Biochemist: The target is an Xcc1710-like domain-containing protein from Coxiellaceae, and the binder is an antibody Fv. The surface it covers is mixed: helices, strands and loops bring oily and aromatic side chains together with several acidic ones. Residues are numbered sequentially along each chain, not by an antibody scheme, with H: and L: marking the binder's heavy and light chains.
Target sequence: MLLTENIGVGNYRIQSYDSKSVLINETLYTSSVVVFPSVLIENWGPKSLEDIKIRHFRSIFSLNPETIILGTGRKFSFLDPEKLELLLQQKIGIECMDTGAACRTYSALNSQGRRVAAALII
Starting design: VH: EVQLVESGGGLVQPGGSLRLSCAASGFDPDRPFIHWVRQAPGKGLEWVAAIYPLSSNAYYADSVKGRFTISADTSKNTAYLQMNSLRAEDTAVYYCSRNLFYWVLAVWGQGTLVTVSS VL: DIQMTQSPSSLSASVGDRVTITCRASQDIKRWLAWYQQKPGKAPKLLIYSVKYLASGVPSRFSGSRSGTDFTLTISSLQPEDFATYYCQQYYNAQMTFGQGTKVEIK

The predicted pose of the binder on its target:
């Protein structure tokens, strides 16, 4: 029914990913982004997992997602636990995976109406 | 009260196949990774595979790539390990586990024994 | 693969003793290290994650520390229920690996 299409119009969808770019709602992005159903943060900032600072999560914080799917780039890795302490205090979940897996996971969860934020390192 | 129960272990000949199940109760199968970890008799622990059930994203140890397939059925709160082309060195107790966060393994089943022998 | 080397392979100690188990990583794994306890015939139990944080229900006599690629599990006053094999585990990347184990026996 058309309600699903209306949600899709107001809803950011990840259409494809290669290791250099991600296609979101017909627009190609070549730098790190945060994708949430109702919000896209184009200038997220980190170019690698090591560049992530607490401040980068504050912008995601205000979206109040149930879970952050952190795409760590080409290599699967984990974020330093000290950087997670603030997220844990807010009862926000986080899962780390390579960026390709993060894109697929966001698409699956978004299609189910789940409120997840994909924080993607190119 | 999260509980994990493995089943499907048994005796199988080299080159054979076996499918293990990990049934869960009292947890959210849509969020955490589910892991398989094995322990050969009298030996240490070896990670085998992991899956994020909702998206079916899966990861494998090099020792089992191409032979083992991890899967999940979220409607049944169950994960599976399909083991093909079994070898003697695959003989082990197979545990399923649920992570706390990242790949820190907080909840473990009691294990199911797989014996690969002529 | 990142190799985790535990020492000693086994040790004997008396109730009340301070016990120290070490684990060395073959490369820098930062703080991505956990410790597990396993009793005969039972599944492993998580003790410590991220070097020093105790899992729920783990007594405060257990502690962990790090110096570079060397990691230490300490039991400040050994109790009868601490008789077990202990494993370290790195989770620096998806190819997680465990140490070979350290068996703690009570004299």
């Amino acid at each position: 029914m058309l309600l699903t299409e209306n949600i899709g119009v107001g809803n950011y969808r990840i259409q494809s990913y290669d290791s250099k770019s991600v296609l979101i709602n017909e627009t190609l992005y070549t730098s790190s982004v945060v994708v949430f159903p109702s919000v896209l943060i184009e200038n997220w900032g980190p170019k690698s997992l090591e560049d992530i600072k607490i401040r980068h999560f504050r912008s995601i914080f205000s979206l109040n997602p149930e879970t952050i799917i952190l795409g760590t780039g080409r290599k699967f890795s984990f974020l330093d636990p000290e950087k997670l302490e603030l997220l844990l205090q807010q009862k926000i979940g986080i899962e780390c995976m390579d960026t390709g897996a993060a894109c697929r996971t966001y698409s699956a969860l978004n299609s189910q109406g789940r409120r997840v934020a994909a924080a993607l390192i190119i | 009260e999260v509980q994990l129960v493995e089943s499907g272990g048994g005796l199988v000949q080299p080159g054979g196949s076996l499918r293990l199940s990990c049934a869960a109760s009292g947890f959210d199968p849509d969020r955490p990774f589910i892991h398989w970890v094995r322990q050969a008799p009298g030996k240490g622990l070896e990670w085998v595979a992991a899956i994020y059930p909702l998206s079916s994203n899966a990861y494998y140890a090099d020792s089992v790539k191409g032979r083992f397939t991890i899967s999940a059925d979220t409607s049944k709160n169950t994960a599976y390990l399909q083991m093909n082309s079994l070898r003697a060195e695959d003989t082990a107790v197979y545990y399923c586990s649920r992570n706390l966060f990242y790949w820190v393994l907080a909840v473990w089943g009691q294990g199911t024994l797989v014996t690969v022998s002529s | 693969d990142i190799q985790m080397t535990q020492s000693p392979s086994s040790l004997s100690a008396s109730v009340g003793d301070r016990v120290t188990i070490t684990c060395r990583a073959s490369q820098d794994i930062k703080r991505w290290l956990a410790w597990y306890q396993q009793k005969p015939g039972k599944a492993p139990k998580l003790l410590i994650y991220s070097v020093k944080y105790l899992a729920s229900g783990v007594p405060s006599r257990f502690s962990g520390s790090r110096s570079g690629t060397d990691f230490t599990l300490t039991i400040s006053s050994l109790q009868p229920e601490d008789f077990a094999t202990y494993y370290c585990q790195q989770y620096y990347n998806a190819q997680m690996t465990f140490g070979q184990g350290t068996k703690v026996e009570i004299k």
Which target residues matter, and how firm is all this?

Structural biologist: On the target, F76, F78, L79, P81, L84, M97 and L109 supply the greasy surface, D80, E82, E95 and D98 the negative charge, and T105 a small polar spot. Structures and binding changes alike are computed, and no measurement has confirmed them.

Biochemist: Start with H:F33W/H:L54F. The first position is in CDR-H1, the second in CDR-H2, and both swap one nonpolar side chain for another. What happens?

Structural biologist: The modelled interface improves, so this design becomes the incumbent. The start has no reliable modelled pose, so the old contacts can't be described. In the new model, H:W33 hydrogen-bonds to the target's E95 and lies against its M97, while H:F54 only grazes L109, Q112 and R114. Tryptophan can pair a large aromatic surface with a polar N–H, which plausibly suits an acid beside a methionine. The two substitutions came together, so neither earns the credit alone.

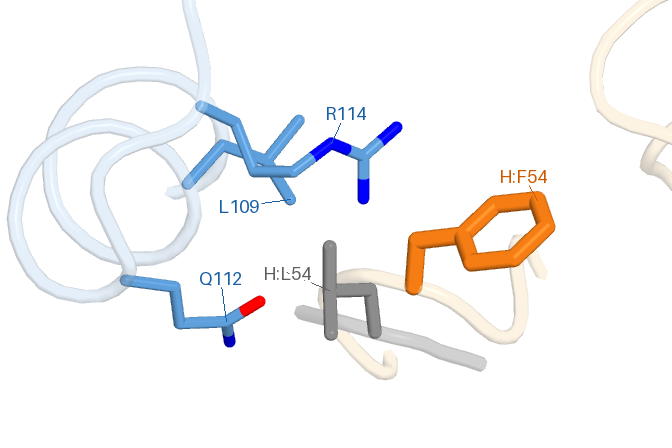
In this close-up of H:L54F, the old side chain is gray, the new one orange, and the target's L109, Q112 and R114 are blue. Only one of the repeated predictions is pictured each time, with dashes for its possible hydrogen bonds; the discussion ignores those that don't recur across predictions.

Biochemist: Next, H:Y59S/L:Y91P. In the incumbent, H:Y59 in CDR-H2 packs against the target's F76 and hydrogen-bonds to D98. L:Y91 in CDR-L3 has only a light touch on F78. Does the design tolerate the pair?

Structural biologist: It is a much poorer predicted binder, and the incumbent stays. No dependable pose remains, so there are no new contacts to compare. Serine is too small to replace tyrosine's aromatic packing, which probably hurts at H:59. Proline could also disturb the light-chain loop, and this design can't separate the two effects.

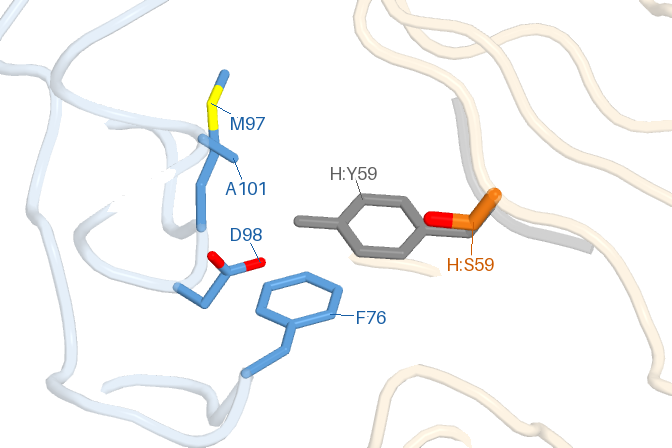
A close-up of H:Y59S, laid onto the earlier design's pose, with the target's F76, M97, D98 and A101.

Biochemist: Now L:R31G, in CDR-L1. The incumbent's arginine forms a salt bridge with the target's D80, and glycine has no side chain to do that. What is the effect?

Structural biologist: Predicted affinity is essentially unchanged, and the incumbent is kept. The salt bridge goes, and G31 makes no lasting contact. Elsewhere, H:P29 now packs on the target's R114, and H:N57 hydrogen-bonds to T105 and to the backbone of A101, while H:W33 loses its packing on M97. Perhaps these shifts offset one another; a charge pair at an exposed edge may also be worth little.

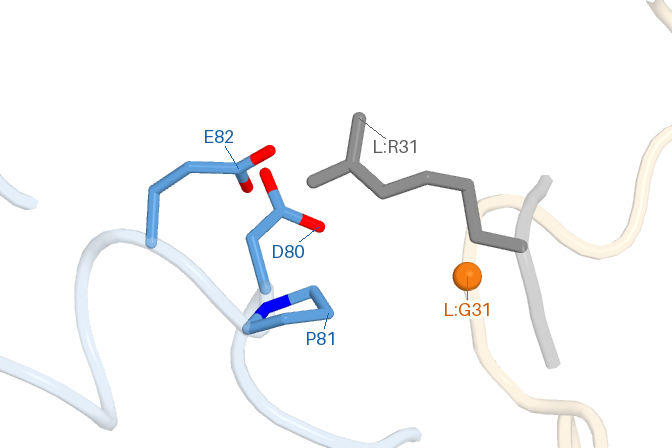
A close-up of L:R31G, with the target's D80, P81 and E82.

Biochemist: Then H:Y52E/L:R31S. H:Y52, in CDR-H2, packs on the target's E95, M97 and T105, and L:R31 has its salt bridge with D80. How does this pair fare?

Structural biologist: Predicted affinity falls sharply, and the incumbent stands. The model no longer settles on a reliable pose. Glutamate lacks tyrosine's aromatic ring, so it likely can't cover the same surface. Because glycine at L:31 made little difference, suspicion leans towards H:Y52E, though L:R31S was not tried alone.

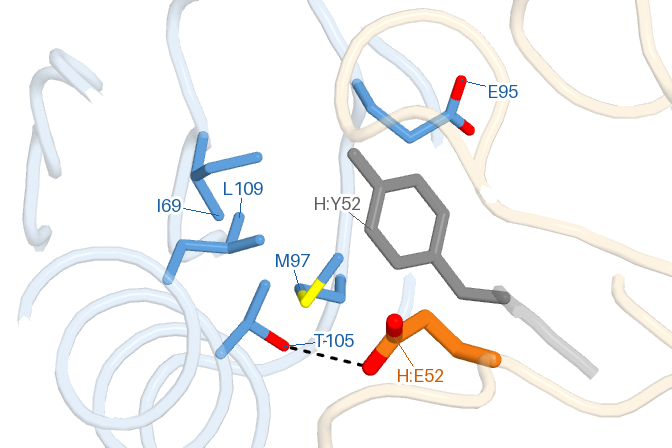
A close-up of H:Y52E, with the target's I69, E95, M97, T105 and L109.

Biochemist: What about H:R31L in CDR-H1? This arginine has no lasting contact with the target, and the substitution trades a positive charge for a greasy side chain.

Structural biologist: This design is a poorer predicted binder, so the incumbent remains. Leucine makes no lasting contact either, but its neighbours suffer: H:P32 loses its packing on the target's E95, and H:W33 its packing on M97. The effect therefore looks indirect, and the contacts don't show why the swap would cause it.

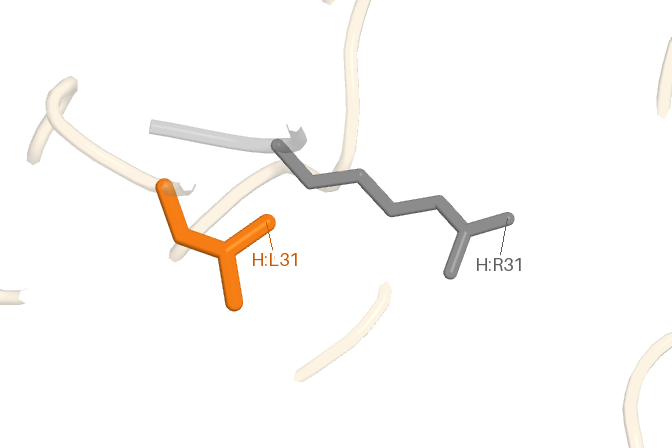
A close-up of H:R31L, where no target residue is close enough to be drawn.

Biochemist: H:S55Y puts a large aromatic into CDR-H2, where the serine hydrogen-bonds to the target's T105 and packs against it. Is there room?

Structural biologist: Apparently not: the modelled interface deteriorates badly, and the incumbent is retained. The new design has no trustworthy pose, so the clash can't be seen directly. The likeliest reason is size, since a small side chain sits close to T105 and tyrosine is far bulkier.

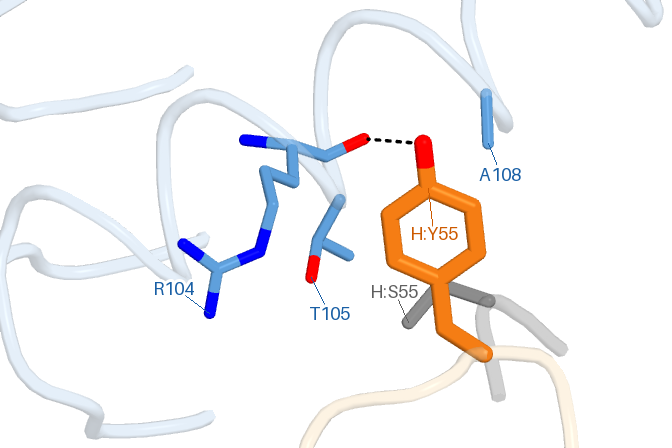
A close-up of H:S55Y, with the target's R104, T105 and A108.

Biochemist: Consider H:Y52F/H:Y102S. The first substitution keeps the ring and removes only a hydroxyl. The second, in CDR-H3, shrinks a tyrosine that packs on the target's F78, L79 and L84 and whose side chain hydrogen-bonds to the backbone of L79.

Structural biologist: The pair is expected to reduce affinity greatly, and the incumbent carries on. Again the pose is lost. Serine removes the aromatic bulk that H:Y102 lays over a greasy patch, a plausible cause of much of the harm. H:Y52F may contribute too, and nothing here isolates it.

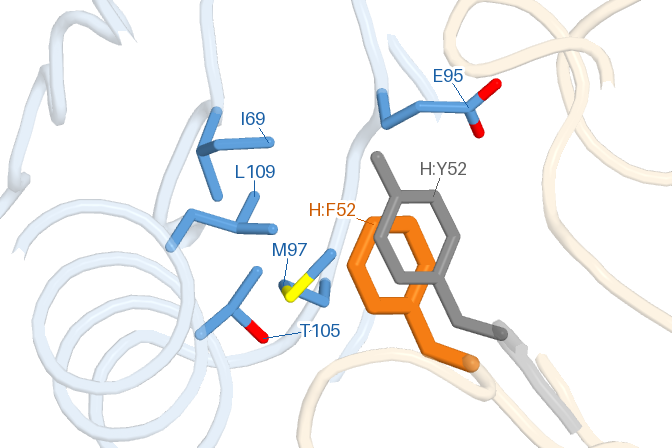
A close-up of H:Y52F, with the target's I69, E95, M97, T105 and L109.

Biochemist: H:P29R/H:S55D adds a positive charge in CDR-H1 and a negative one in CDR-H2. H:P29 merely brushes the target's E95, while H:S55 has its hydrogen bond and packing with T105. What do the predictions say?

Structural biologist: It is a far poorer predicted binder, so the incumbent is unchanged. No reliable pose survives. Aspartate is larger than serine as well as charged, so it may fit badly in the tight space by T105. The arginine arrived with it, however, and the blame can't be divided.

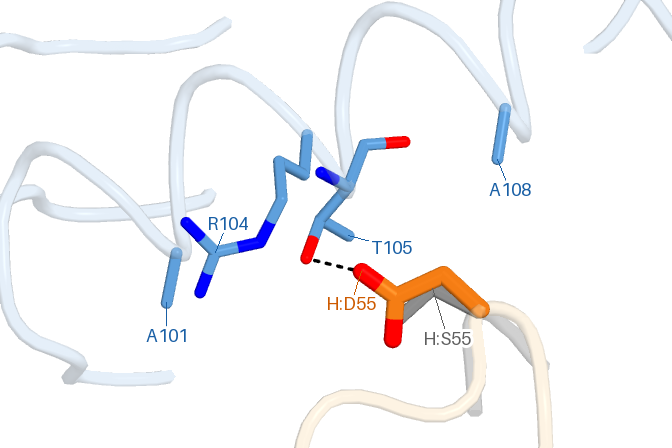
A close-up of H:S55D, with the target's A101, R104, T105 and A108.

Biochemist: Back to CDR-L3 with L:Y91I alone. The tyrosine has just a slight contact with the target's F78, and isoleucine is nonpolar but not aromatic.

Structural biologist: Predicted affinity holds about level, and the incumbent is kept. Isoleucine makes the same slight contact with F78. With so little resting on this side chain, the loss of its ring seems to cost little.

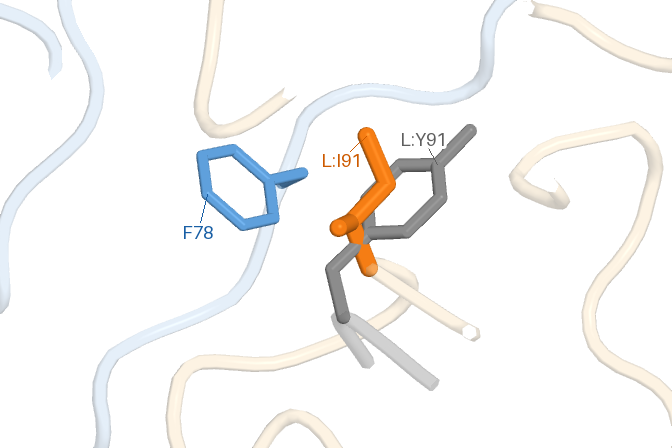
A close-up of L:Y91I, with the target's F78.

Biochemist: And L:Y91K, which puts a long, positively charged side chain at that same spot?

Structural biologist: There is no real change in predicted affinity, and the incumbent stays in place. Lysine still only skims F78, while L:R31 gains packing on the target's P81. The position probably lies at the margin of the interface, where side-chain chemistry counts for little.

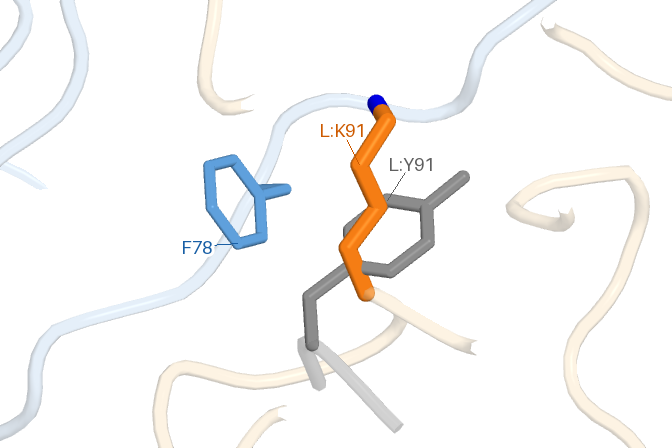
A close-up of L:Y91K, with the target's F78.

Biochemist: H:Y52R tests CDR-H2 on its own. Arginine is long and positive, and the tyrosine it replaces packs on the target's E95, M97 and T105. Could it pair with that glutamate?

Structural biologist: If it could, it doesn't help: predicted affinity is much lower, and the incumbent stands. The model offers no dependable pose. A charge opposite to E95's evidently doesn't make up for the lost tyrosine, which suggests that its aromatic packing matters here.

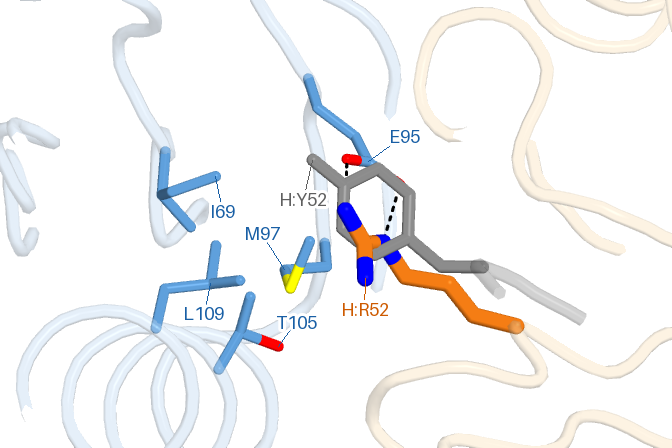
A close-up of H:Y52R, with the target's I69, E95, M97, T105 and L109.

Biochemist: H:N57A trims another CDR-H2 residue. The asparagine packs on the target's A101, and alanine keeps only a methyl group.

Structural biologist: The modelled interface improves greatly, and this design becomes the new incumbent. Alanine lightly touches the target's M97, A101 and T105. A small nonpolar side chain may suit the spot beside A101 better than a polar amide does, but such light contacts don't account for so large a gain.

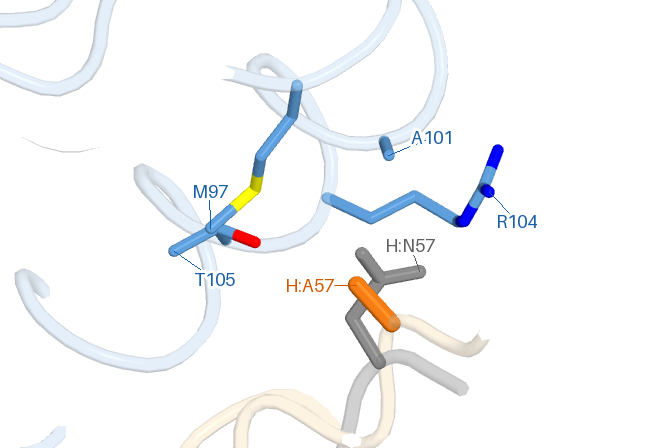
A close-up of H:N57A, with the target's M97, A101, R104 and T105.

Biochemist: On that new background comes L:W32M in CDR-L1. The tryptophan packs on the target's P81, and methionine is slimmer and more flexible.

Structural biologist: It is a better predicted binder and takes over as the incumbent. Methionine packs on F78 and D80 as well as P81. Its flexible, nonpolar chain probably follows this uneven patch more easily than a rigid ring system.

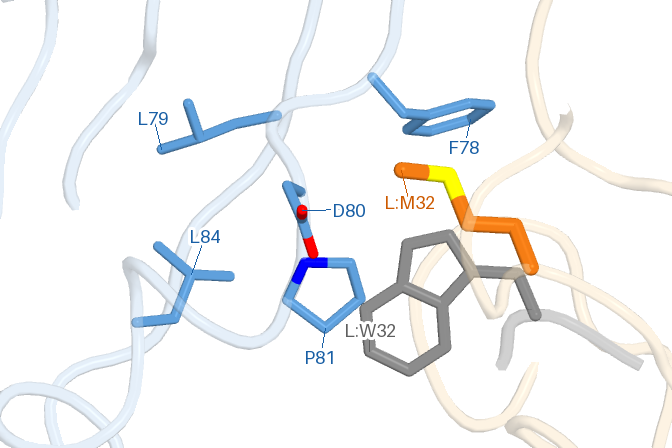
A close-up of L:W32M, with the target's F78, L79, D80, P81 and L84.

Biochemist: Now L:K30R/L:N93S. L:K30 in CDR-L1 packs on the target's D80, and L:N93 in CDR-L3 lightly touches F76 and F78. One substitution keeps the positive charge, and the other shortens a polar side chain.

Structural biologist: Predicted affinity barely moves, so the incumbent is retained. R30 forms a salt bridge with D80, and S93 keeps only the light touch on F78. Either basic side chain can sit beside the acid, so the exchange may gain little, though a small gain and a small loss could also cancel.

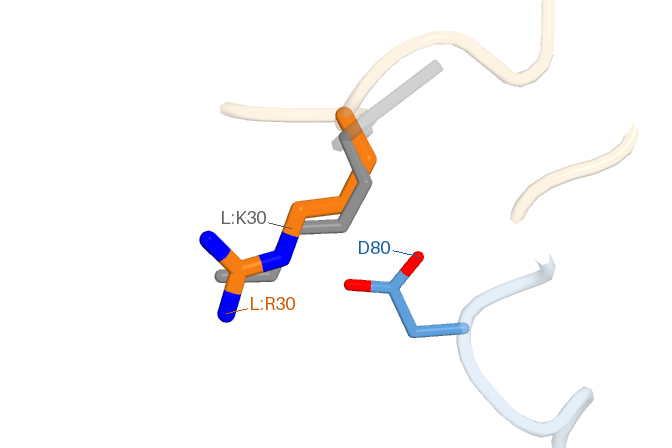
A close-up of L:K30R, with the target's D80.

Biochemist: Which design stands at the end?

Structural biologist: The one carrying H:F33W, H:L54F, H:N57A and L:W32M, a far better predicted binder than the start, with a confidently modelled interface.
Final design: VH: EVQLVESGGGLVQPGGSLRLSCAASGFDPDRPWIHWVRQAPGKGLEWVAAIYPFSSAAYYADSVKGRFTISADTSKNTAYLQMNSLRAEDTAVYYCSRNLFYWVLAVWGQGTLVTVSS VL: DIQMTQSPSSLSASVGDRVTITCRASQDIKRMLAWYQQKPGKAPKLLIYSVKYLASGVPSRFSGSRSGTDFTLTISSLQPEDFATYYCQQYYNAQMTFGQGTKVEIK

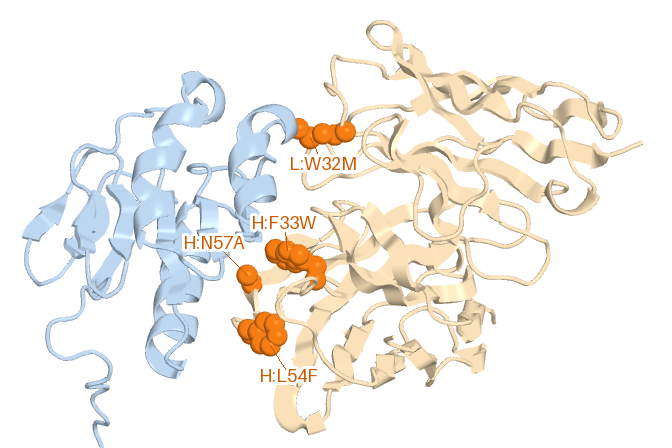
The whole final complex, with the target in pale blue, the binder in pale orange, and the side chains that differ from the start as orange spheres.

Biochemist: So what does this target want from a binder?

Structural biologist: The predictions favor a heavy chain that does most of the work through aromatic side chains. At H:52, keep tyrosine over the target's E95, M97, T105 and L109: arginine alone fails badly, glutamate fails in a pair, and phenylalanine remains unresolved. H:Y102, over F78, L79, P81, L84 and C96, and H:Y59, by F76 and D98, also look valuable, though each was tested only alongside another substitution. Tryptophan at H:33 suits E95 and M97, with the same caution.

Near T105 and A101, stay small: serine at H:55, alanine at H:57. Avoid tyrosine at H:55, and be wary of aspartate. Keep H:R31 rather than leucine, even though the reason is unclear.

On the light chain, a flexible nonpolar side chain at L:32 suits F78, D80 and P81. A basic residue at L:30 fits beside D80, while L:31 tolerates glycine and L:91 accepts isoleucine or lysine. Proline at L:91 remains a doubt. The edge is forgiving; the aromatic core and the tight spot by T105 are not, at least as modelled.